# Designing a minibinder for calcineurin subunit B

The binder covers a long, largely hydrophobic surface, edged with polar and charged residues, on the calcium-binding protein calcineurin subunit B from Debaryomyces hansenii.

Target sequence: MGVASSKILENLMEGTNFDKEEIERLRKRFMKLDKDGSGTIDKNEFLTIPGISSNPLAARLMDVFDEDGNGTIDFQEFIMGLSAFSGKTSKLDKLKFAFKIYDIDRDGYIGNGELFIVMKMMVGKNLQDEELQQIVDKTMMEADEDGDGRLNFHEFKNAVDSKSVASALTLNMI

The starting design is a 63-residue minibinder with two helices: DDDDDDDEEEDESFLTLLFAILGFLIKIVFGILMRPAMDPKTKKKLKKFFEKALKKLKKAIKQ

Folding the sequences together gives this model.
């Protein structure tokens, strides 16, 4: 029960592209966010990060970092989430992370409603709900290869794996 | 920009990673959204909106 700290560091160095110095710097940042010393960051603490609360996808990002779904992020979850976008992370692995943003229920599938919710968070009032629902419906119809009304990761990848989307992704690789 | 946070406590490595994540997610939403055929007026409006959102992130990383 009391072997978490040393084991966690070893697992993080093996499971991420971060070296020890990077992990220690991120640990200091985590401790600063963890104001009550609980060993975890809640949503309110996460949203205090400069520039985060203004982004409409911040709540989904918090949920994806929170692997066990308990409403808080421990240090291991914090590092694993950030490692998804280190400079060495493949486009495929970044897409796996993005899939989790849409998979609100964490069942390995994106339903029509989940796709709508995430897109609505980002577009807000720039589309009427009817317009957005039509786009979501068309995306689901085109991408749902097995006809079960939801997308697994491979179907999601095919939906975003076009030359136009790939070009947009490469603009923000660095 | 009253929200310009140039605190001495800024960790450029940490913020760079977070904003890379957010930029990627914004681009994915944009890519999916623009896949189906849509009214050209709406398409132009959304493109402008997403470009502005990405520009905001770029400014936050630099200063």

All structures and binding outcomes here are computed predictions, with no affinity measurements behind them. Each variant is made from the working design, the best one so far, and compared with it. Substitutions always refer to the binder.

## The first helix and its flanks

What happens when p.Ala20Phe and p.Gly31Ala enlarge two small residues? Predicted affinity is about the same, and the working design stays. The new ring rests against target Phe85 and Ile174, while binder Ala31 only grazes the surface. Binder Arg35 loses its salt bridge to target Glu142, which may offset the added packing.

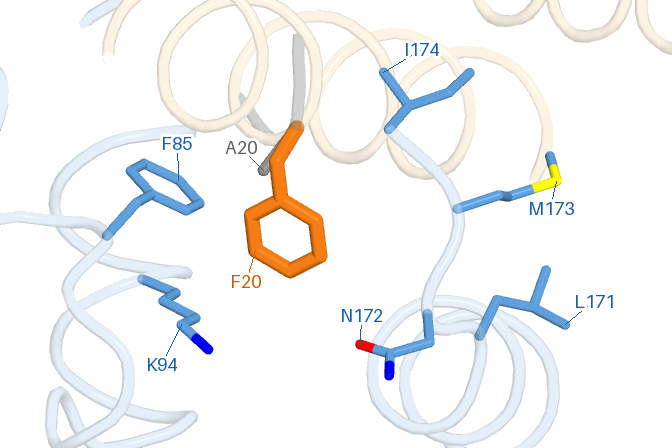
The p.Ala20Phe site near target Phe85 and Ile174, with the old side chain gray, the new one orange and target residues blue. The close-ups each come from a single predicted structure, whose polar contacts are dashed; the description keeps to bonds found in a majority of the models.

How does the binder fare with p.Leu33Lys and p.Leu57Tyr? It is predicted to bind far worse, and neither is kept. Binder Leu33 originally lies against target Met119 and Ile135, whereas binder Leu57 hardly reaches the target. Burying a charge at position 33 is a plausible cause, but the variant cannot be placed reliably, so its contacts are unknown.

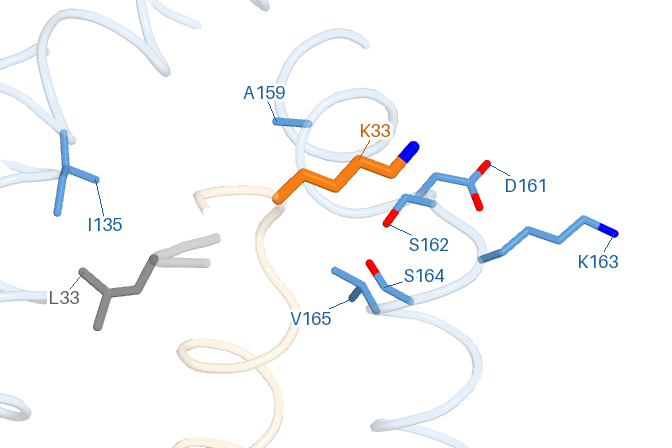
The p.Leu33Lys variant laid onto the earlier pose, with target Ile135, Ala159 and Asp161.

Does p.Glu10Val make a difference? Predicted binding is essentially unchanged, so glutamate remains. It has no stable target contact, while valine reaches target Arg25. A small nonpolar contact with a flexible, charged side chain probably offers little.

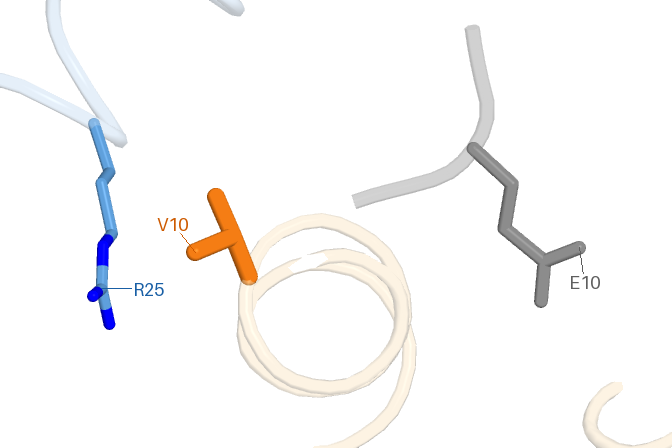
The p.Glu10Val site beside target Arg25, with the old binder laid onto the new pose.

What follows from p.Ser13Lys and p.Pro36Tyr? This variant is predicted to bind better and becomes the working design. At the end of the first helix, proline contacts target Ile135 and Lys138; tyrosine spreads across target Lys138, Thr139 and Glu142. The lysine replaces an unengaged serine and sits near the like charge of target Arg25. The broad ring therefore seems the likelier contributor, although neither substitution is tested alone.

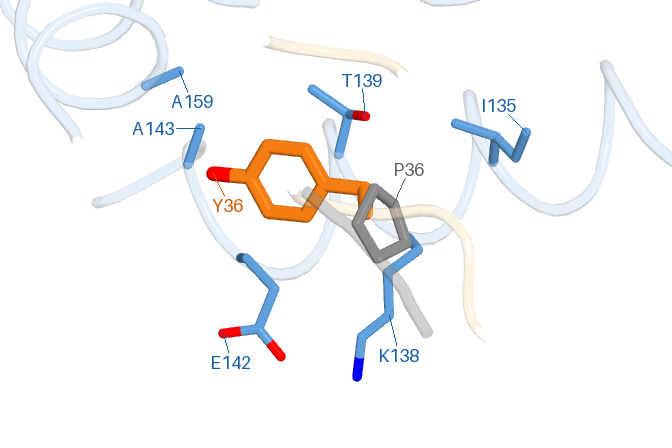
The p.Pro36Tyr site with target Ile135, Lys138, Thr139 and Glu142.

## Around the target's Pro50 and Asn55

Does swapping a ring for a branched chain with p.Phe19Leu matter? Predicted affinity hardly moves, and phenylalanine stays. The ring lies against target Gly51 and Ile52, which leucine merely brushes, suggesting that close packing here contributes little.

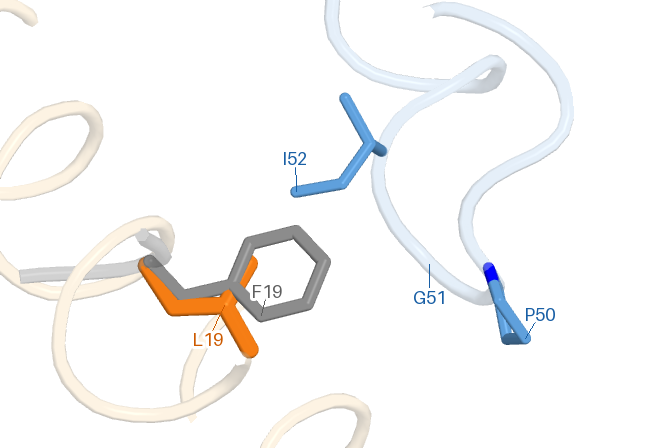
The p.Phe19Leu site beside target Pro50, Gly51 and Ile52.

What about p.Asp11Tyr, in the binder's acidic opening stretch? The variant is predicted to bind about as well and is set aside. Aspartate forms a salt bridge with target Arg29; tyrosine leans on that arginine and on target Pro50. Extra packing may roughly repay the lost charge pairing.

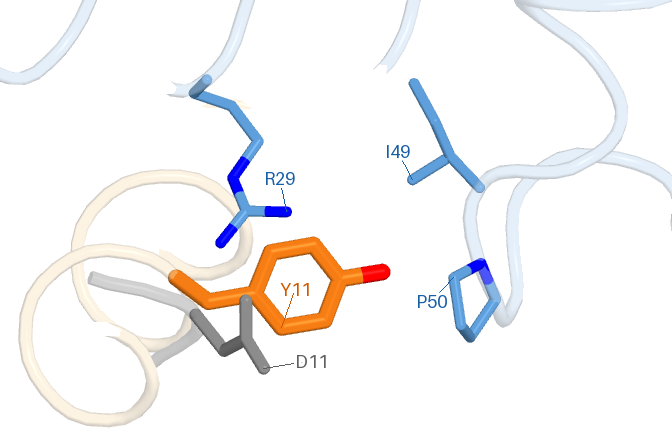
The p.Asp11Tyr site with target Arg29, Ile49 and Pro50.

What does p.Leu22Glu do in the middle of the first helix? Predicted affinity is higher, and the substitution joins the working design. Leucine contacts target Asn55 and Leu61, whereas glutamate hydrogen-bonds to target Ser54 and lies along Asn55 and Pro56. A carboxylate can accept hydrogen bonds that leucine cannot, which probably suits this polar edge.

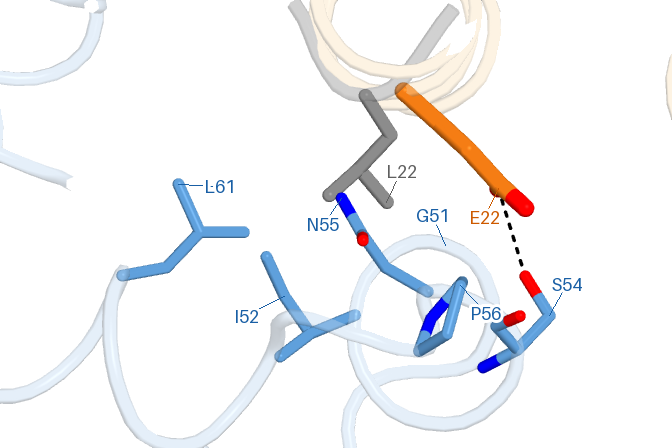
The p.Leu22Glu site with target Ser54, Asn55, Pro56 and Leu61.

## The target's C-terminal half

How does the smaller, more polar side chain of p.Ile26Thr compare? Predicted binding stays level, so isoleucine is retained. Both residues touch target Met122, and threonine's methyl group may be enough to preserve that contact.

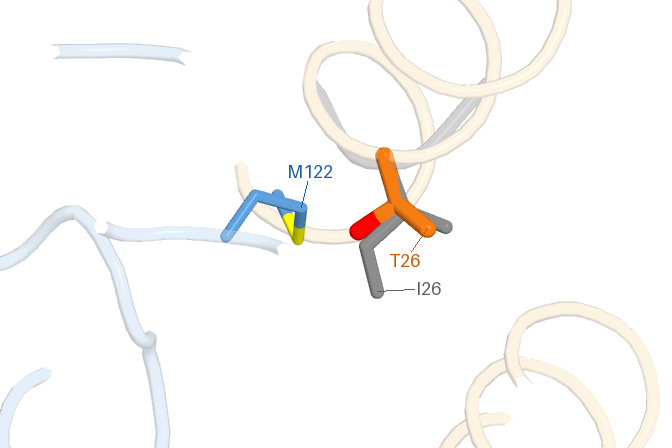
The p.Ile26Thr site beside target Met122.

What if p.Asp11Tyr returns alongside p.Glu51Trp? There is no clear change in predicted affinity, and neither is adopted. Tyrosine again trades the salt bridge with target Arg29 for packing. On the second helix, tryptophan settles against target Leu171, which glutamate scarcely reaches. Added contact does not necessarily improve a design.

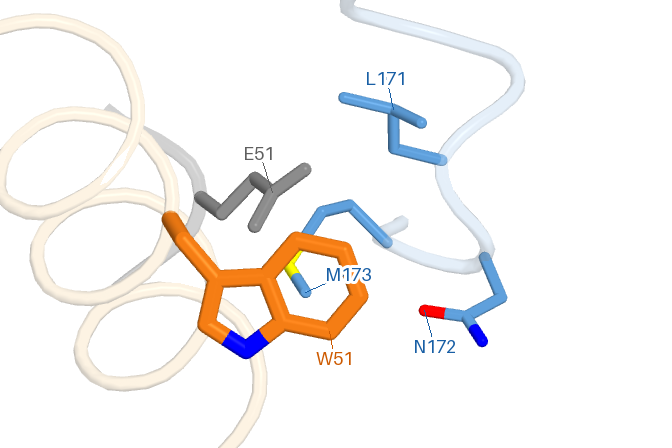
The p.Glu51Trp site with target Leu171, Asn172 and Met173.

Where do p.Tyr36Leu and p.Leu54Thr lead? The variant is predicted to bind worse and is dropped. Binder Leu36 keeps contact with target Lys138 and Thr139 but misses Glu142, while binder Thr54 gives up leucine's contact with target Asn172. Either loss could matter, and a restored salt bridge between binder Arg35 and target Glu142 apparently does not compensate.

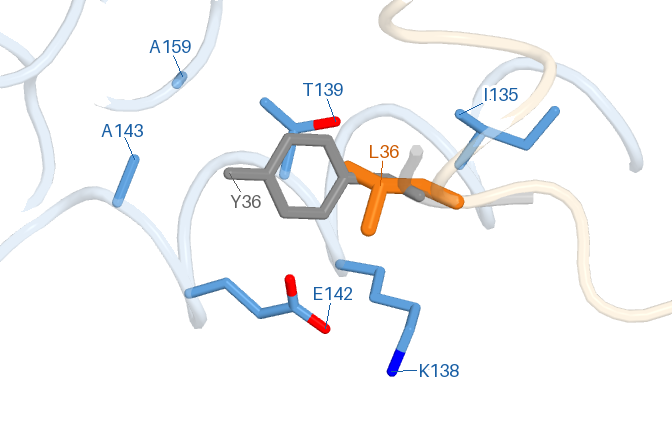
The p.Tyr36Leu site with target Lys138, Thr139 and Glu142.

## The hydrophobic face

What comes of pairing p.Phe14Met with p.Ile32Arg? Predicted affinity is far lower, so the working design stands. Methionine keeps phenylalanine's target partners, Arg29, Ile49, Phe78 and Leu82. Arginine, however, leaves isoleucine's place against target Met119 and Val160 to form a salt bridge with target Glu142 and a hydrogen bond to the Ala159 backbone. The binder shifts, and its Glu22 loses the hydrogen bond to target Ser54. The new polar contacts seem a poor exchange for nonpolar packing.

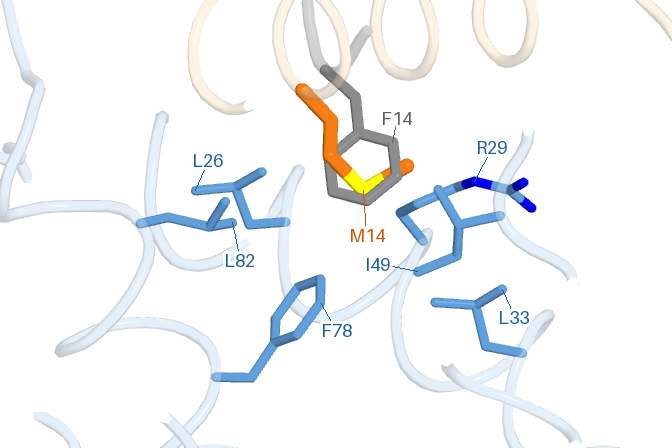
The p.Phe14Met site with target Arg29, Ile49, Phe78 and Leu82.

How do p.Asp7Glu and p.Leu25Lys affect the design? It is predicted to bind much worse, and both are discarded. Either acid at binder position 7 pairs with target Lys32. Lysine at position 25 stays against target Leu57 and Ile101 but loses leucine's contact with Ala98, and the hydrogen bond to target Ser54 disappears again. The likely cost is stripping water from a charge in nonpolar surroundings.

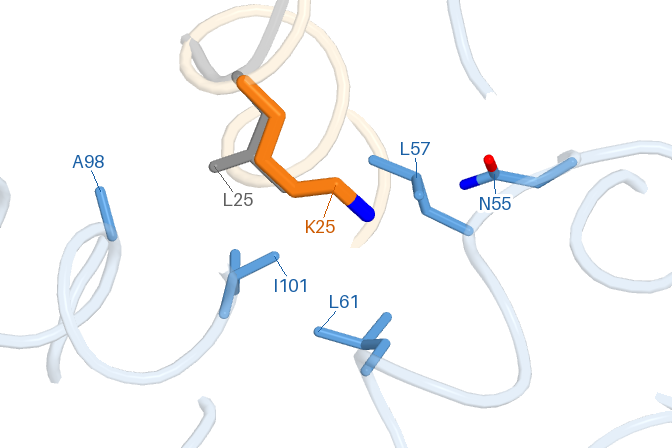
The p.Leu25Lys site among target Leu57, Ala98 and Ile101.

What is the effect of p.Ile21Leu with p.Phe49Met? Predicted affinity is similar, and neither carries forward. Leucine meets the same target residues as isoleucine: Leu61, Phe85 and Phe97. Methionine retains contact with target Val123 and Asn126 but loses Met122, which binder Phe30 now touches. These sites appear to tolerate modest changes in hydrophobic shape.

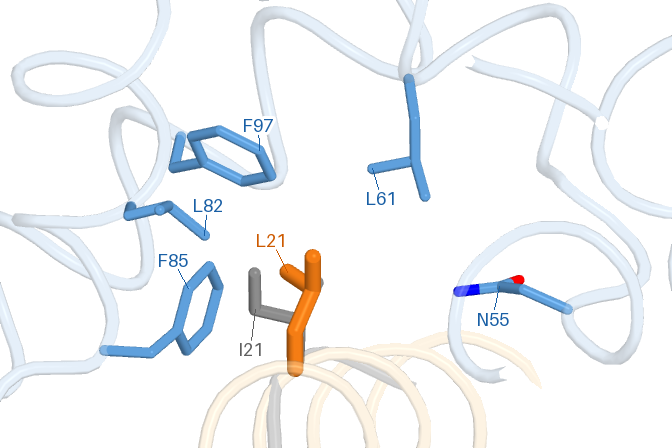
The p.Ile21Leu site with target Leu61, Phe85 and Phe97.

Does p.Gly31Ala behave differently on its own? Predicted binding is again about the same, and glycine stays. Alanine's methyl group rests on target Val165, which glycine only skims. There seems to be room for it, but little reward.

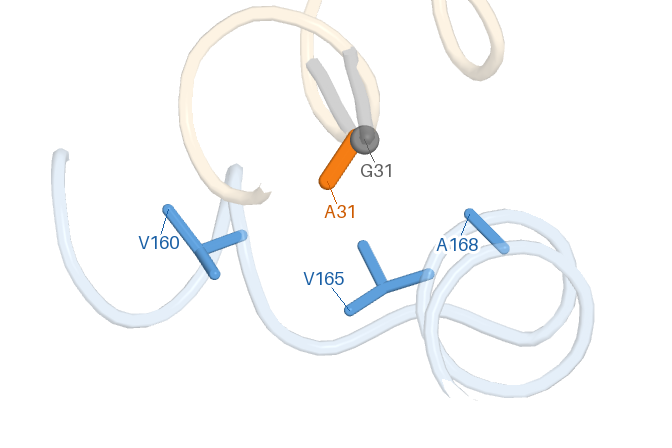
The p.Gly31Ala site near target Val160, Val165 and Ala168.

What happens when p.Phe14Met, p.Val29Thr and p.Lys52Arg come together? The variant is predicted to bind better, and all three enter the working design. Methionine holds on to target Arg29, Ile49 and Phe78 but loses Leu82. Threonine keeps valine's contact with target Met122, gives up Met119 and hydrogen-bonds to target Tyr102. Arginine replaces an unengaged lysine and hydrogen-bonds to target Asn126.

The new hydrogen bonds may explain the gain, though no substitution is isolated. Methionine's presence here also suggests that p.Ile32Arg was the main problem in the earlier pairing.

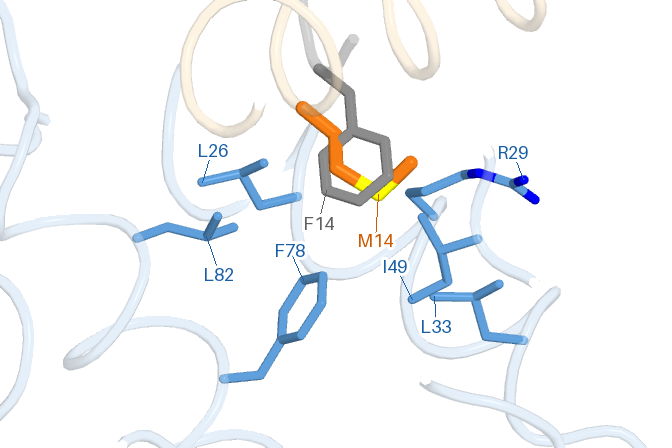
The p.Phe14Met site among target Leu26, Arg29, Ile49, Phe78 and Leu82.

## The ends of the first helix

Does removing a charge with p.Asp6Ala alter anything? Predicted affinity holds steady, and aspartate remains. Neither side chain makes a lasting target contact, which probably explains the indifference.

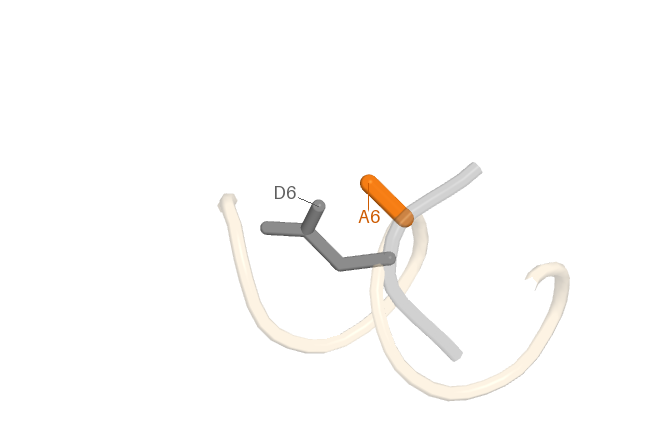
The p.Asp6Ala site, with no target residue close enough to draw.

How do p.Leu33Tyr and p.Tyr36Lys fare together? Predicted affinity is lower, and the pair is rejected. Binder Tyr33 keeps leucine's target partners, Met119 and Ile135, adds Val123, Leu127 and Leu132, and hydrogen-bonds to the Met119 backbone. Binder Lys36 forms a salt bridge with target Glu142 but loses the ring's contact with Lys138. Nearby, binder Arg35 loses its hold on target Ala159. Those losses may outweigh the gains, but the contacts alone do not settle why.

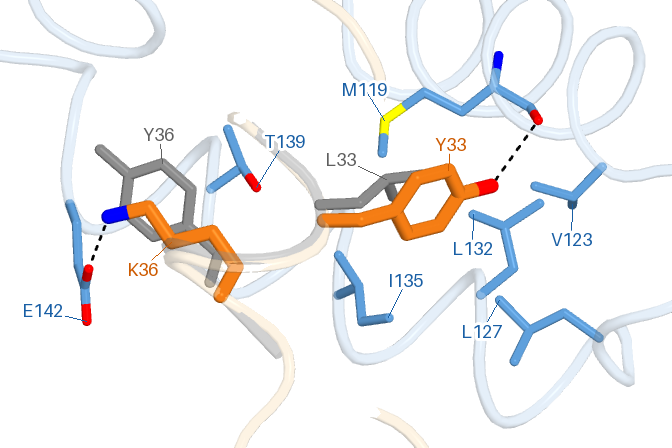
The p.Leu33Tyr and p.Tyr36Lys sites with target Met119, Val123, Ile135 and Glu142.

## The whole interface

The best design overall carries p.Ser13Lys, p.Phe14Met, p.Leu22Glu, p.Val29Thr, p.Pro36Tyr and p.Lys52Arg. It is predicted to bind far better than the starting design, and its interface is modelled with confidence.

Final sequence: DDDDDDDEEEDEKMLTLLFAIEGFLIKITFGILMRYAMDPKTKKKLKKFFERALKKLKKAIKQ

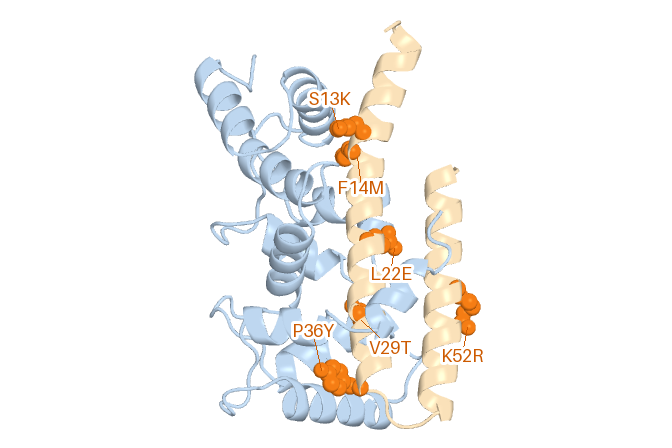
The final complex, with the target pale blue, the binder pale orange and side chains that differ from the start as orange spheres.

The predictions favor a continuous hydrophobic face on the first helix. Binder Met14, Leu17, Leu18 and Ile21 cover the region around target Phe78, Leu82 and Phe85. Binder Phe24, Leu25, Ile28, Ile32 and Leu33 extend that face toward target Met119 and Val160, while Phe49 and Phe50 on the binder's second helix cover target Met122 and Val123.

Polar side chains appear to fit where they find a partner without disturbing this face: binder Glu22 with target Ser54, binder Thr29 with target Tyr102, and binder Arg52 with target Asn126. Of these, only the glutamate is tested alone. The binder's acidic opening stretch complements target Arg25, Arg29 and Lys32, although single substitutions in it change little. Tyrosine is favored at binder position 36, on evidence from paired substitutions.

Above all, the predictions favor keeping positive charge out of binder positions 25, 32 and 33. Each variant that puts it there, always alongside another substitution, is predicted to bind far worse, so leucine and isoleucine remain the best-supported choices.